Scientist: The target is a DNA-binding helix-turn-helix protein from Bacillota.

Target sequence: MEKFQVCNSVSVIRKERGYTQLKLAKLADFSQQYISNIERGVLIPSIAKAIKLAEVLGVCHGELFFKCEIKD

Starting antibody Fv, numbered sequentially along each chain: VH: QVQLVQSGAEVKKPGASVKVSCKASGYSFNARWFNWVRQAPGQGLEWMGDIYPGKGFTQYDKKFQGRVTMTRDTSISTAYMELSRLRSDDTAVYYCARLYYGGRRGSTKEVWGQGTTVTVSS VL: DIQMTQSPSFLSASVGDRVTITCRASQGFDDIFAWYQQKPEKAPKRLIYADNKLESGVPSRFSGSGSGTEFTLTISSLQPEDFATYYCQQTSDDAWTFGQGTKLEIK

Predicted complex (target, then binder):
Amino acid sequence: MEKFQVCNSVSVIRKERGYTQLKLAKLADFSQQYISNIERGVLIPSIAKAIKLAEVLGVCHGELFFKCEIKD
Amino acid sequence: QVQLVQSGAEVKKPGASVKVSCKASGYSFNARWFNWVRQAPGQGLEWMGDIYPGKGFTQYDKKFQGRVTMTRDTSISTAYMELSRLRSDDTAVYYCARLYYGGRRGSTKEVWGQGTTVTVSS
Amino acid sequence: DIQMTQSPSFLSASVGDRVTITCRASQGFDDIFAWYQQKPEKAPKRLIYADNKLESGVPSRFSGSGSGTEFTLTISSLQPEDFATYYCQQTSDDAWTFGQGTKLEIK
Repeated sequence: MEKFQVCNSVSVIRKERGYTQLKLAKLADFSQQYISNIERGVLIPSIAKAIKLAEVLGVCHGELFFKCEIKD
Repeated sequence: QVQLVQSGAEVKKPGASVKVSCKASGYSFNARWFNWVRQAPGQGLEWMGDIYPGKGFTQYDKKFQGRVTMTRDTSISTAYMELSRLRSDDTAVYYCARLYYGGRRGSTKEVWGQGTTVTVSS
Repeated sequence: DIQMTQSPSFLSASVGDRVTITCRASQGFDDIFAWYQQKPEKAPKRLIYADNKLESGVPSRFSGSGSGTEFTLTISSLQPEDFATYYCQQTSDDAWTFGQGTKLEIK
């Protein structure tokens, strides 16, 4: 049975911008732990927060958060 | 063109303070982290701290904590670094540098000021 | 307290040589590496950013590689204009940290 989950490229893109987790968190008005949890896949942000991160990073939110396969 | 133009050379006595300015042009000053780096004669590069001008966030290296203050005036796109209680080993060239964040399209290009020589002598 | 150690500190090489400079960090959590070139009386110039990405306008003979705590700058065929001092730089939560530099001189 094929399902999907939401994956992200936050770590890759923020590093291309020169942002540590802390600097990204400050710019997005989140905690550093929240950024870490997103990057590790521990939590999926709301659409509003995902859009906020994408705006800070200068990408479309679909480039930042996307469908990927789940092993069932 | 993106440019960072720094204030001129300074000669100071021990115990004084120095404030170096860095005027930015050619980009959105508020939306980029701004770094200060110094280099003593014959020595390597030493990061001092940074500021995000749009929100005023600062981070300082532990070596300078308590002696350095980084500020900005967004109306004239100018960043400032003030170092107090100067010692002879604070003699260095002080650089400002900007990490350019280019979004989806942009190449990311870091830009440096020309440097400001600060000499601290008795 | 991150410390960066470059090796070698001093390198003598000829035009056309392949050279490598290695940088080790004392710790490597959430690190972003860059490489800088500096010529006398000039501000530093970034060559490599985000670990291995070539800065716009930098010749392709420069490349960066590595992961974790060890990173390498390679110049595949040394040119006369490449004689300079090279610095690695790590960005972490607390700071930028620079290596002590590698002075590359003509043999």

None of these binders has been made or assayed, so all structures and outcomes are predictions.

The first step is VH F57Y. What does it do?

Colleague: VH Phe57, in CDR-H2, rests against target Lys26. With tyrosine, predicted affinity increases, making this the current lead. The ring keeps that contact, while VH Arg105 gains target Ile13 and Glu16, and VL Asp94 hydrogen-bonds to target Thr20. The benefit may therefore be indirect.

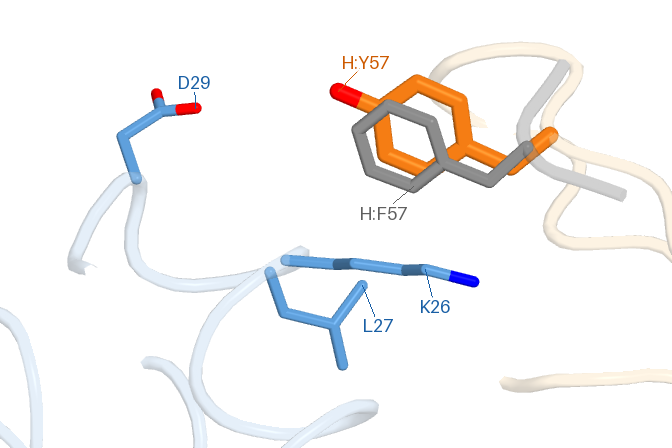
VH F57Y beside target Lys26, Leu27 and Asp29, with the old side chain gray, the new one orange and target residues blue. Only one of the repeated predictions is pictured each time, with dashes for its possible hydrogen bonds; the description keeps to bonds found in a majority of the models.

Scientist: What about VH Y52N + VH G103N + VL F29G?

Colleague: VH Tyr52 lies against target Leu27, VH Gly103 grazes target Gly58 through Cys60, and VL Phe29 brushes target Gln21 and Gln32. The variant underperforms in silico. VH Asn52 hardly reaches that leucine, and VH Trp33 loses target Tyr19. Reduced aromatic packing is plausible, though no edit is isolated.

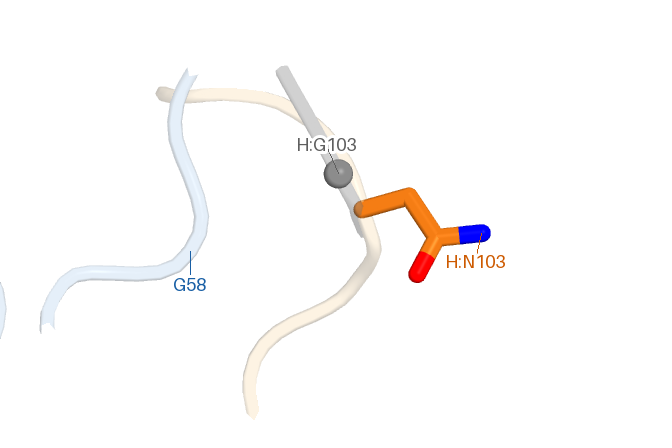
VH G103N beside target Gly58.

Scientist: And VH A31N?

Colleague: VH Ala31, in CDR-H1, only skims target Tyr19. Predicted affinity is essentially unchanged, so the current lead stays. Asparagine is just as peripheral, which probably explains it.

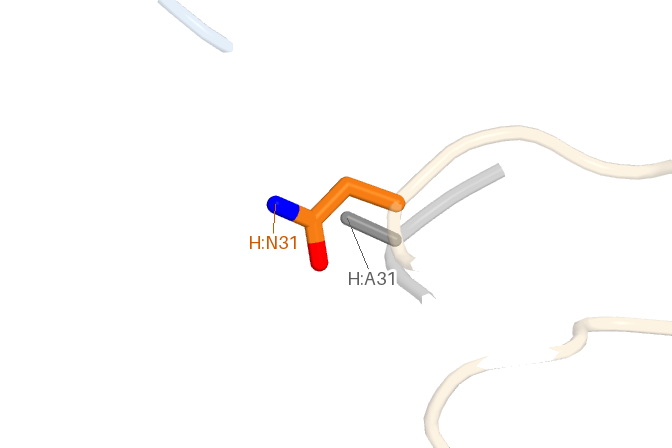
VH A31N, with no target residue near enough to draw.

Scientist: How does VH D50P + VL I32T + VL D94L fare?

Colleague: VH Asp50 forms a salt bridge with target Lys23, and VL Ile32 covers target Lys15, Gly18 and Tyr19. VL Asp94 pairs with target Lys26 and also meets its Thr20, Leu22 and Lys23. Predicted affinity decreases sharply, and no reliable bound arrangement emerges. Removing two acids that face lysines could be responsible, as could proline's backbone constraints or the smaller threonine.

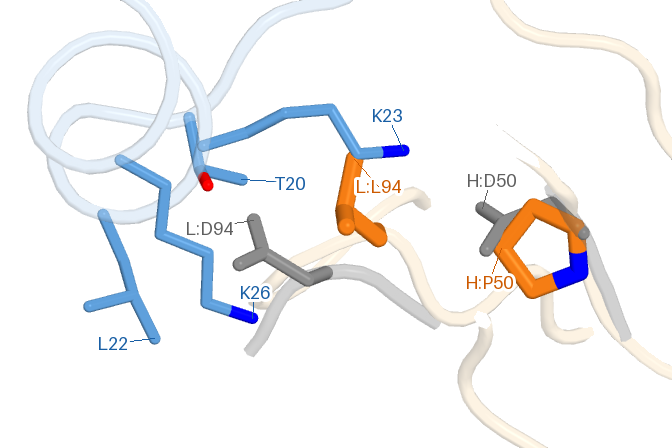
VL D94L and VH D50P, overlaid on the earlier pose, with target Thr20, Leu22, Lys23 and Lys26.

Scientist: Next is VH D50N + VH R105H + VL D30Q.

Colleague: All three original residues form salt bridges, with target Lys23, Glu16 and Arg14 respectively. This is expected to be a much weaker binder. Its placement is too uncertain to read contacts from, but the largely neutral replacements suggest lost charge pairing.

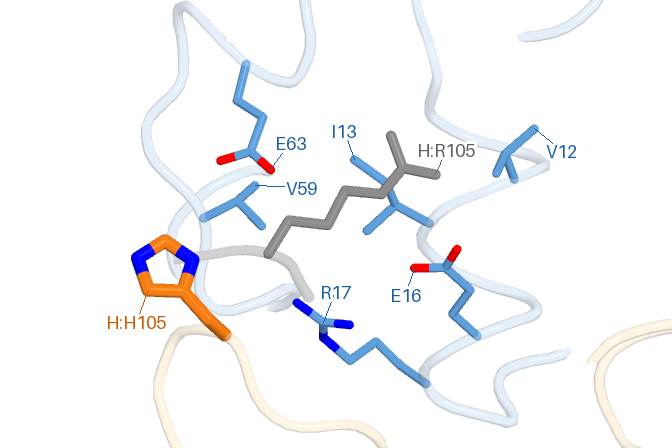
VH R105H with target Val12, Ile13, Glu16, Arg17, Val59 and Glu63.

Scientist: What does VH G103V do alone?

Colleague: That CDR-H3 glycine lightly touches target Gly58, Val59 and Cys60. Valine scores below the current lead. It grazes only target Gly58, so contacts explain little. Perhaps a branched side chain suits this loop poorly.

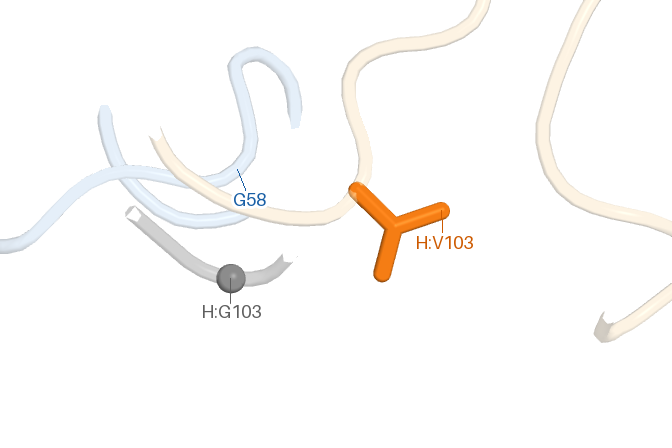
VH G103V near target Gly58, with the earlier binder overlaid on the new pose.

Scientist: And VH Y57M + VH L99F?

Colleague: VH Tyr57 leans on target Lys26, and VH Leu99 on target Arg17. The pair is predicted to diminish binding. Yet both contacts survive, phenylalanine adds target Gly18, and VH Arg105 gains a salt bridge with target Glu63. The contacts don't account for the decline.

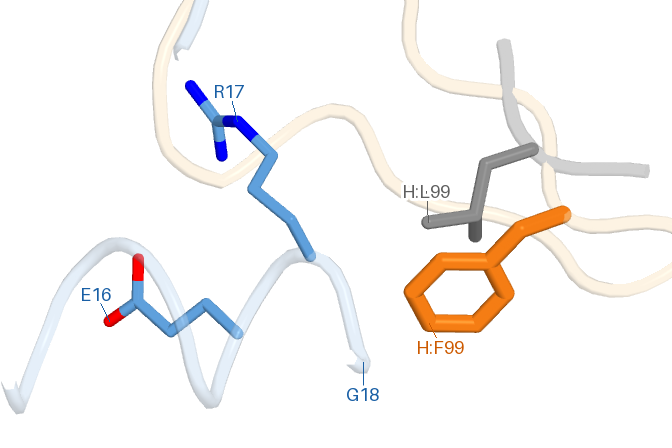
VH L99F with target Glu16, Arg17 and Gly18.

Scientist: What happens with VH L99G + VH R104E?

Colleague: VH Leu99 sits against target Arg17, while VH Arg104 only brushes target Gly58, Val59 and Glu63. This step scores far below the current lead. VH Gly99 has no stable contact, VH Tyr101 loses target Arg17, and VH Arg105 loses target Ile13 and Glu16. Although VH Tyr100 picks up target Arg17, CDR-H3 seems unsettled, perhaps by the missing bulk, the reversed charge or both.

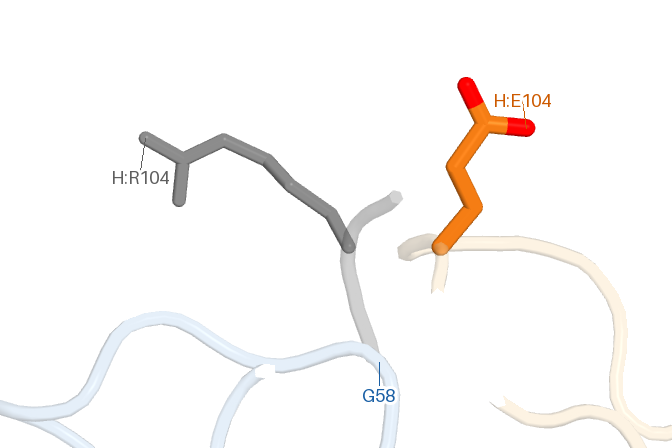
VH R104E near target Gly58, with the earlier binder overlaid on the new pose.

Scientist: How about VH D50Q + VH T108D?

Colleague: VH Asp50 pairs with target Lys23, and VH Thr108 hydrogen-bonds to target Arg17. Predicted affinity decreases. Glutamine holds the lysine by a neutral hydrogen bond, while the new aspartate forms a salt bridge with the arginine. Apparently one bridge does not substitute for the other.

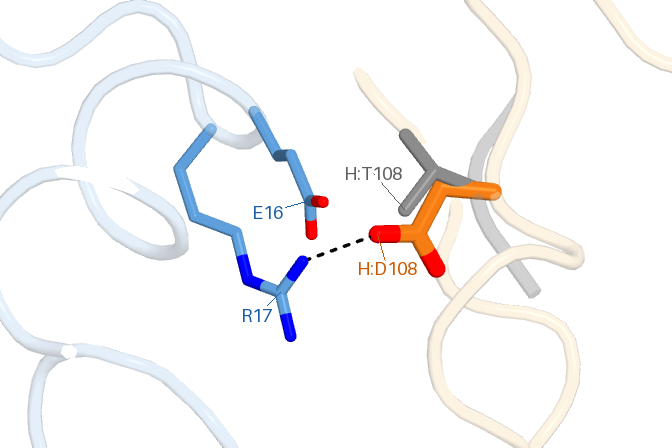
VH T108D with target Glu16 and Arg17.

Scientist: What about VL D93G?

Colleague: VL Asp93, in CDR-L3, makes glancing contact with target Thr20. The edit underperforms in silico. Glycine's backbone hydrogen-bonds to that threonine, and VH Tyr100 gains target Glu16 and Arg17. However, VH Leu99 and Tyr101 lose target Arg17, and VH Trp33 loses target Leu27, which may outweigh the gains.

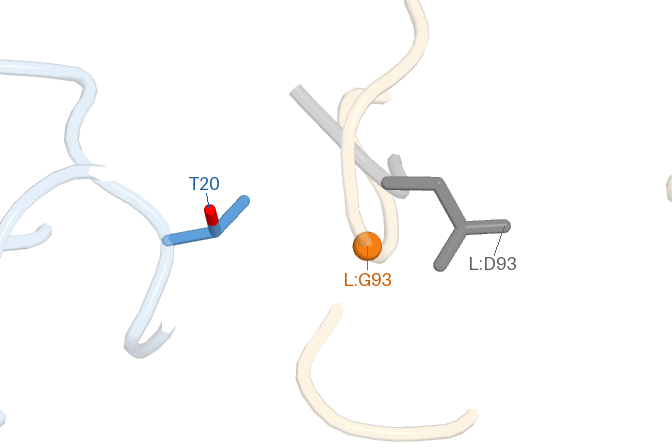
VL D93G beside target Thr20.

Scientist: And VH D50W + VL F29S?

Colleague: VH Asp50 has its bridge to target Lys23, and VL Phe29 skims target Gln21 and Gln32. The variant is expected to be a weaker binder. The new tryptophan lies against that lysine, VH Trp33 loses it, and the serine makes no lasting contact. Bulk probably cannot replace charge here.

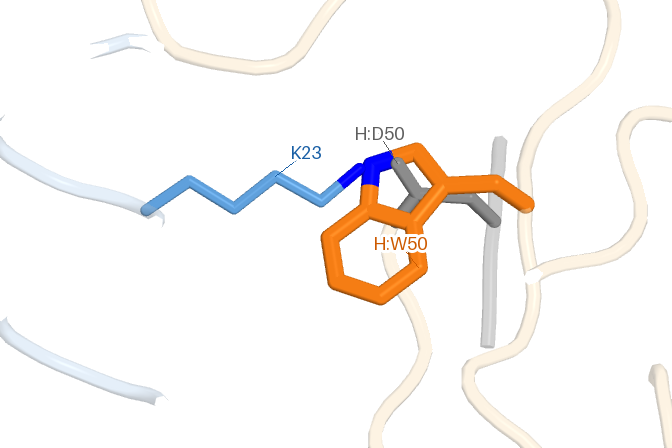
VH D50W beside target Lys23.

Scientist: What comes of VH W33L + VL D31S?

Colleague: VH Trp33 spans target Tyr19, Lys23 and Leu27, while VL Asp31 has no consistent partner. The pair outperforms in silico and joins VH F57Y in the current lead. Leucine retains target Tyr19 and Lys23. VL Asp30 gains target Gln21 and Gln32, and VL Thr91 meets target Thr20 as VL Asp94 loses its hydrogen bond there. Either edit might help VL settle against the target.

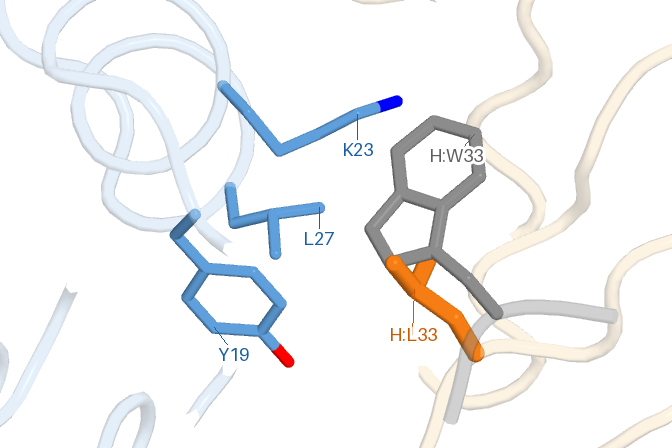
VH W33L with target Tyr19, Lys23 and Leu27.

Scientist: Next is VH G103S + VH R104P + VL D93G.

Colleague: In the current lead, VH Gly103 grazes target Gly58, Val59 and Glu63, VH Arg104 forms a salt bridge with that glutamate, and VL Asp93 brushes target Leu22. The combination is predicted to boost binding, and all three edits carry forward.

Serine and proline touch the target only lightly. VL Gly93 hydrogen-bonds through its backbone to target Thr20, which VL Ile32 now also reaches, although VL Asp30 loses its bridge to target Arg14 and VL Asp94 loses some packing. Proline may stiffen CDR-H3 usefully, but no edit can be credited separately. Since VL D93G alone underperforms on the earlier lead, context probably matters.

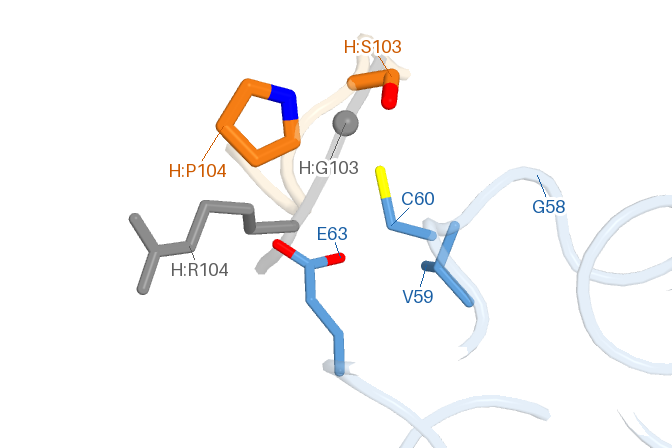
VH G103S and VH R104P with target Gly58, Val59, Cys60 and Glu63.

Scientist: How does VH D50I + VL D94Q compare?

Colleague: These aspartates pair with target Lys23 and Lys26 respectively. Predicted affinity decreases steeply, leaving no dependable model of the complex. The likely cause is that both lysines lose their acidic partners.

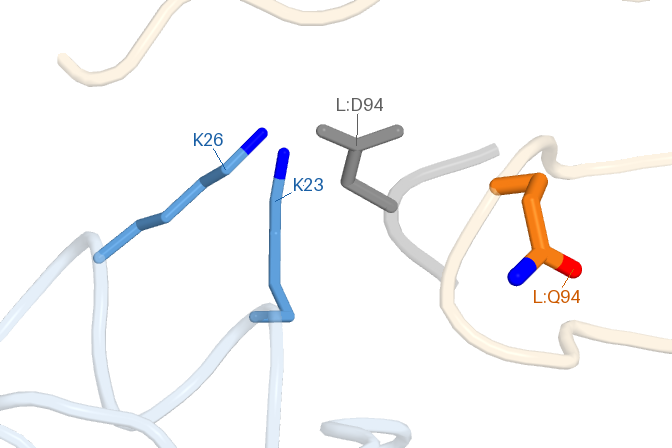
VL D94Q, overlaid on the earlier pose, with target Lys23 and Lys26.

Scientist: And VL Y49R?

Colleague: This framework tyrosine rests against target Glu16. Arginine scores below the current lead. It forms a salt bridge with that glutamate, but VH Arg105 loses its own bridge there and its contact with target Ile13. The two arginines may compete for one partner.

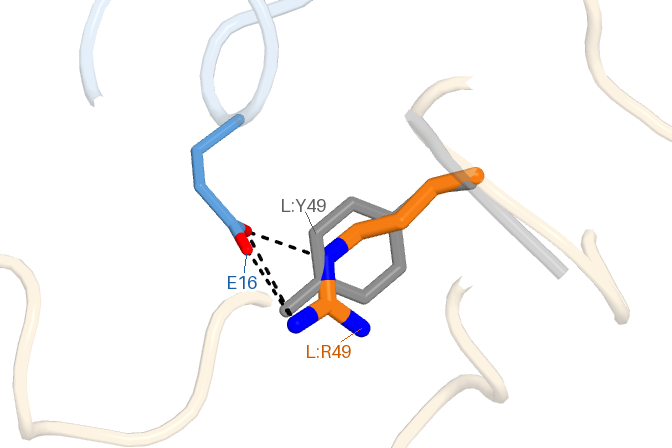
VL Y49R beside target Glu16.

Scientist: Which design ranks highest overall?

Colleague: The one carrying VH W33L + VH F57Y + VH G103S + VH R104P + VL D31S + VL D93G. Its interface is confidently modelled, and its predicted affinity is far above the start's.

Its sequence: VH: QVQLVQSGAEVKKPGASVKVSCKASGYSFNARLFNWVRQAPGQGLEWMGDIYPGKGYTQYDKKFQGRVTMTRDTSISTAYMELSRLRSDDTAVYYCARLYYGSPRGSTKEVWGQGTTVTVSS VL: DIQMTQSPSFLSASVGDRVTITCRASQGFDSIFAWYQQKPEKAPKRLIYADNKLESGVPSRFSGSGSGTEFTLTISSLQPEDFATYYCQQTSGDAWTFGQGTKLEIK

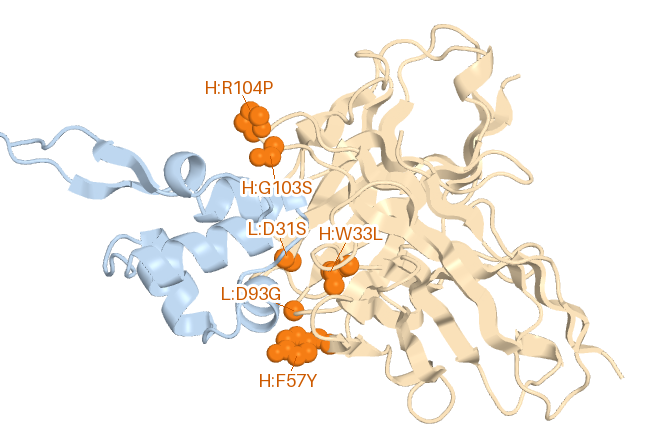
The whole final complex, with the target pale blue, the binder pale orange and side chains that differ from the start as orange spheres.

Scientist: So what does this target want from a binder?

Colleague: The predictions favor acids at VH 50 and VL 94, facing target Lys23 and Lys26. Every variant replacing VH Asp50 underperforms, though each carries other edits too. They also favor VH Arg105 and VL Lys53 pairing with target Glu16, with VL Tyr49 alongside.

For packing, the preferred design puts aliphatic VH Leu33 and VL Ile32 around target Tyr19, VH Tyr52 on target Leu27, and VH Leu99 and Tyr101 on target Arg17. Tyrosine is favored at VH 57, where it ends up hydrogen-bonding to target Asp29.

The predictions argue against neutralizing the lysine-facing acids, valine at VH 103, arginine at VL 49 and, less certainly, resizing VH Leu99. An added contact should always be weighed against those it displaces.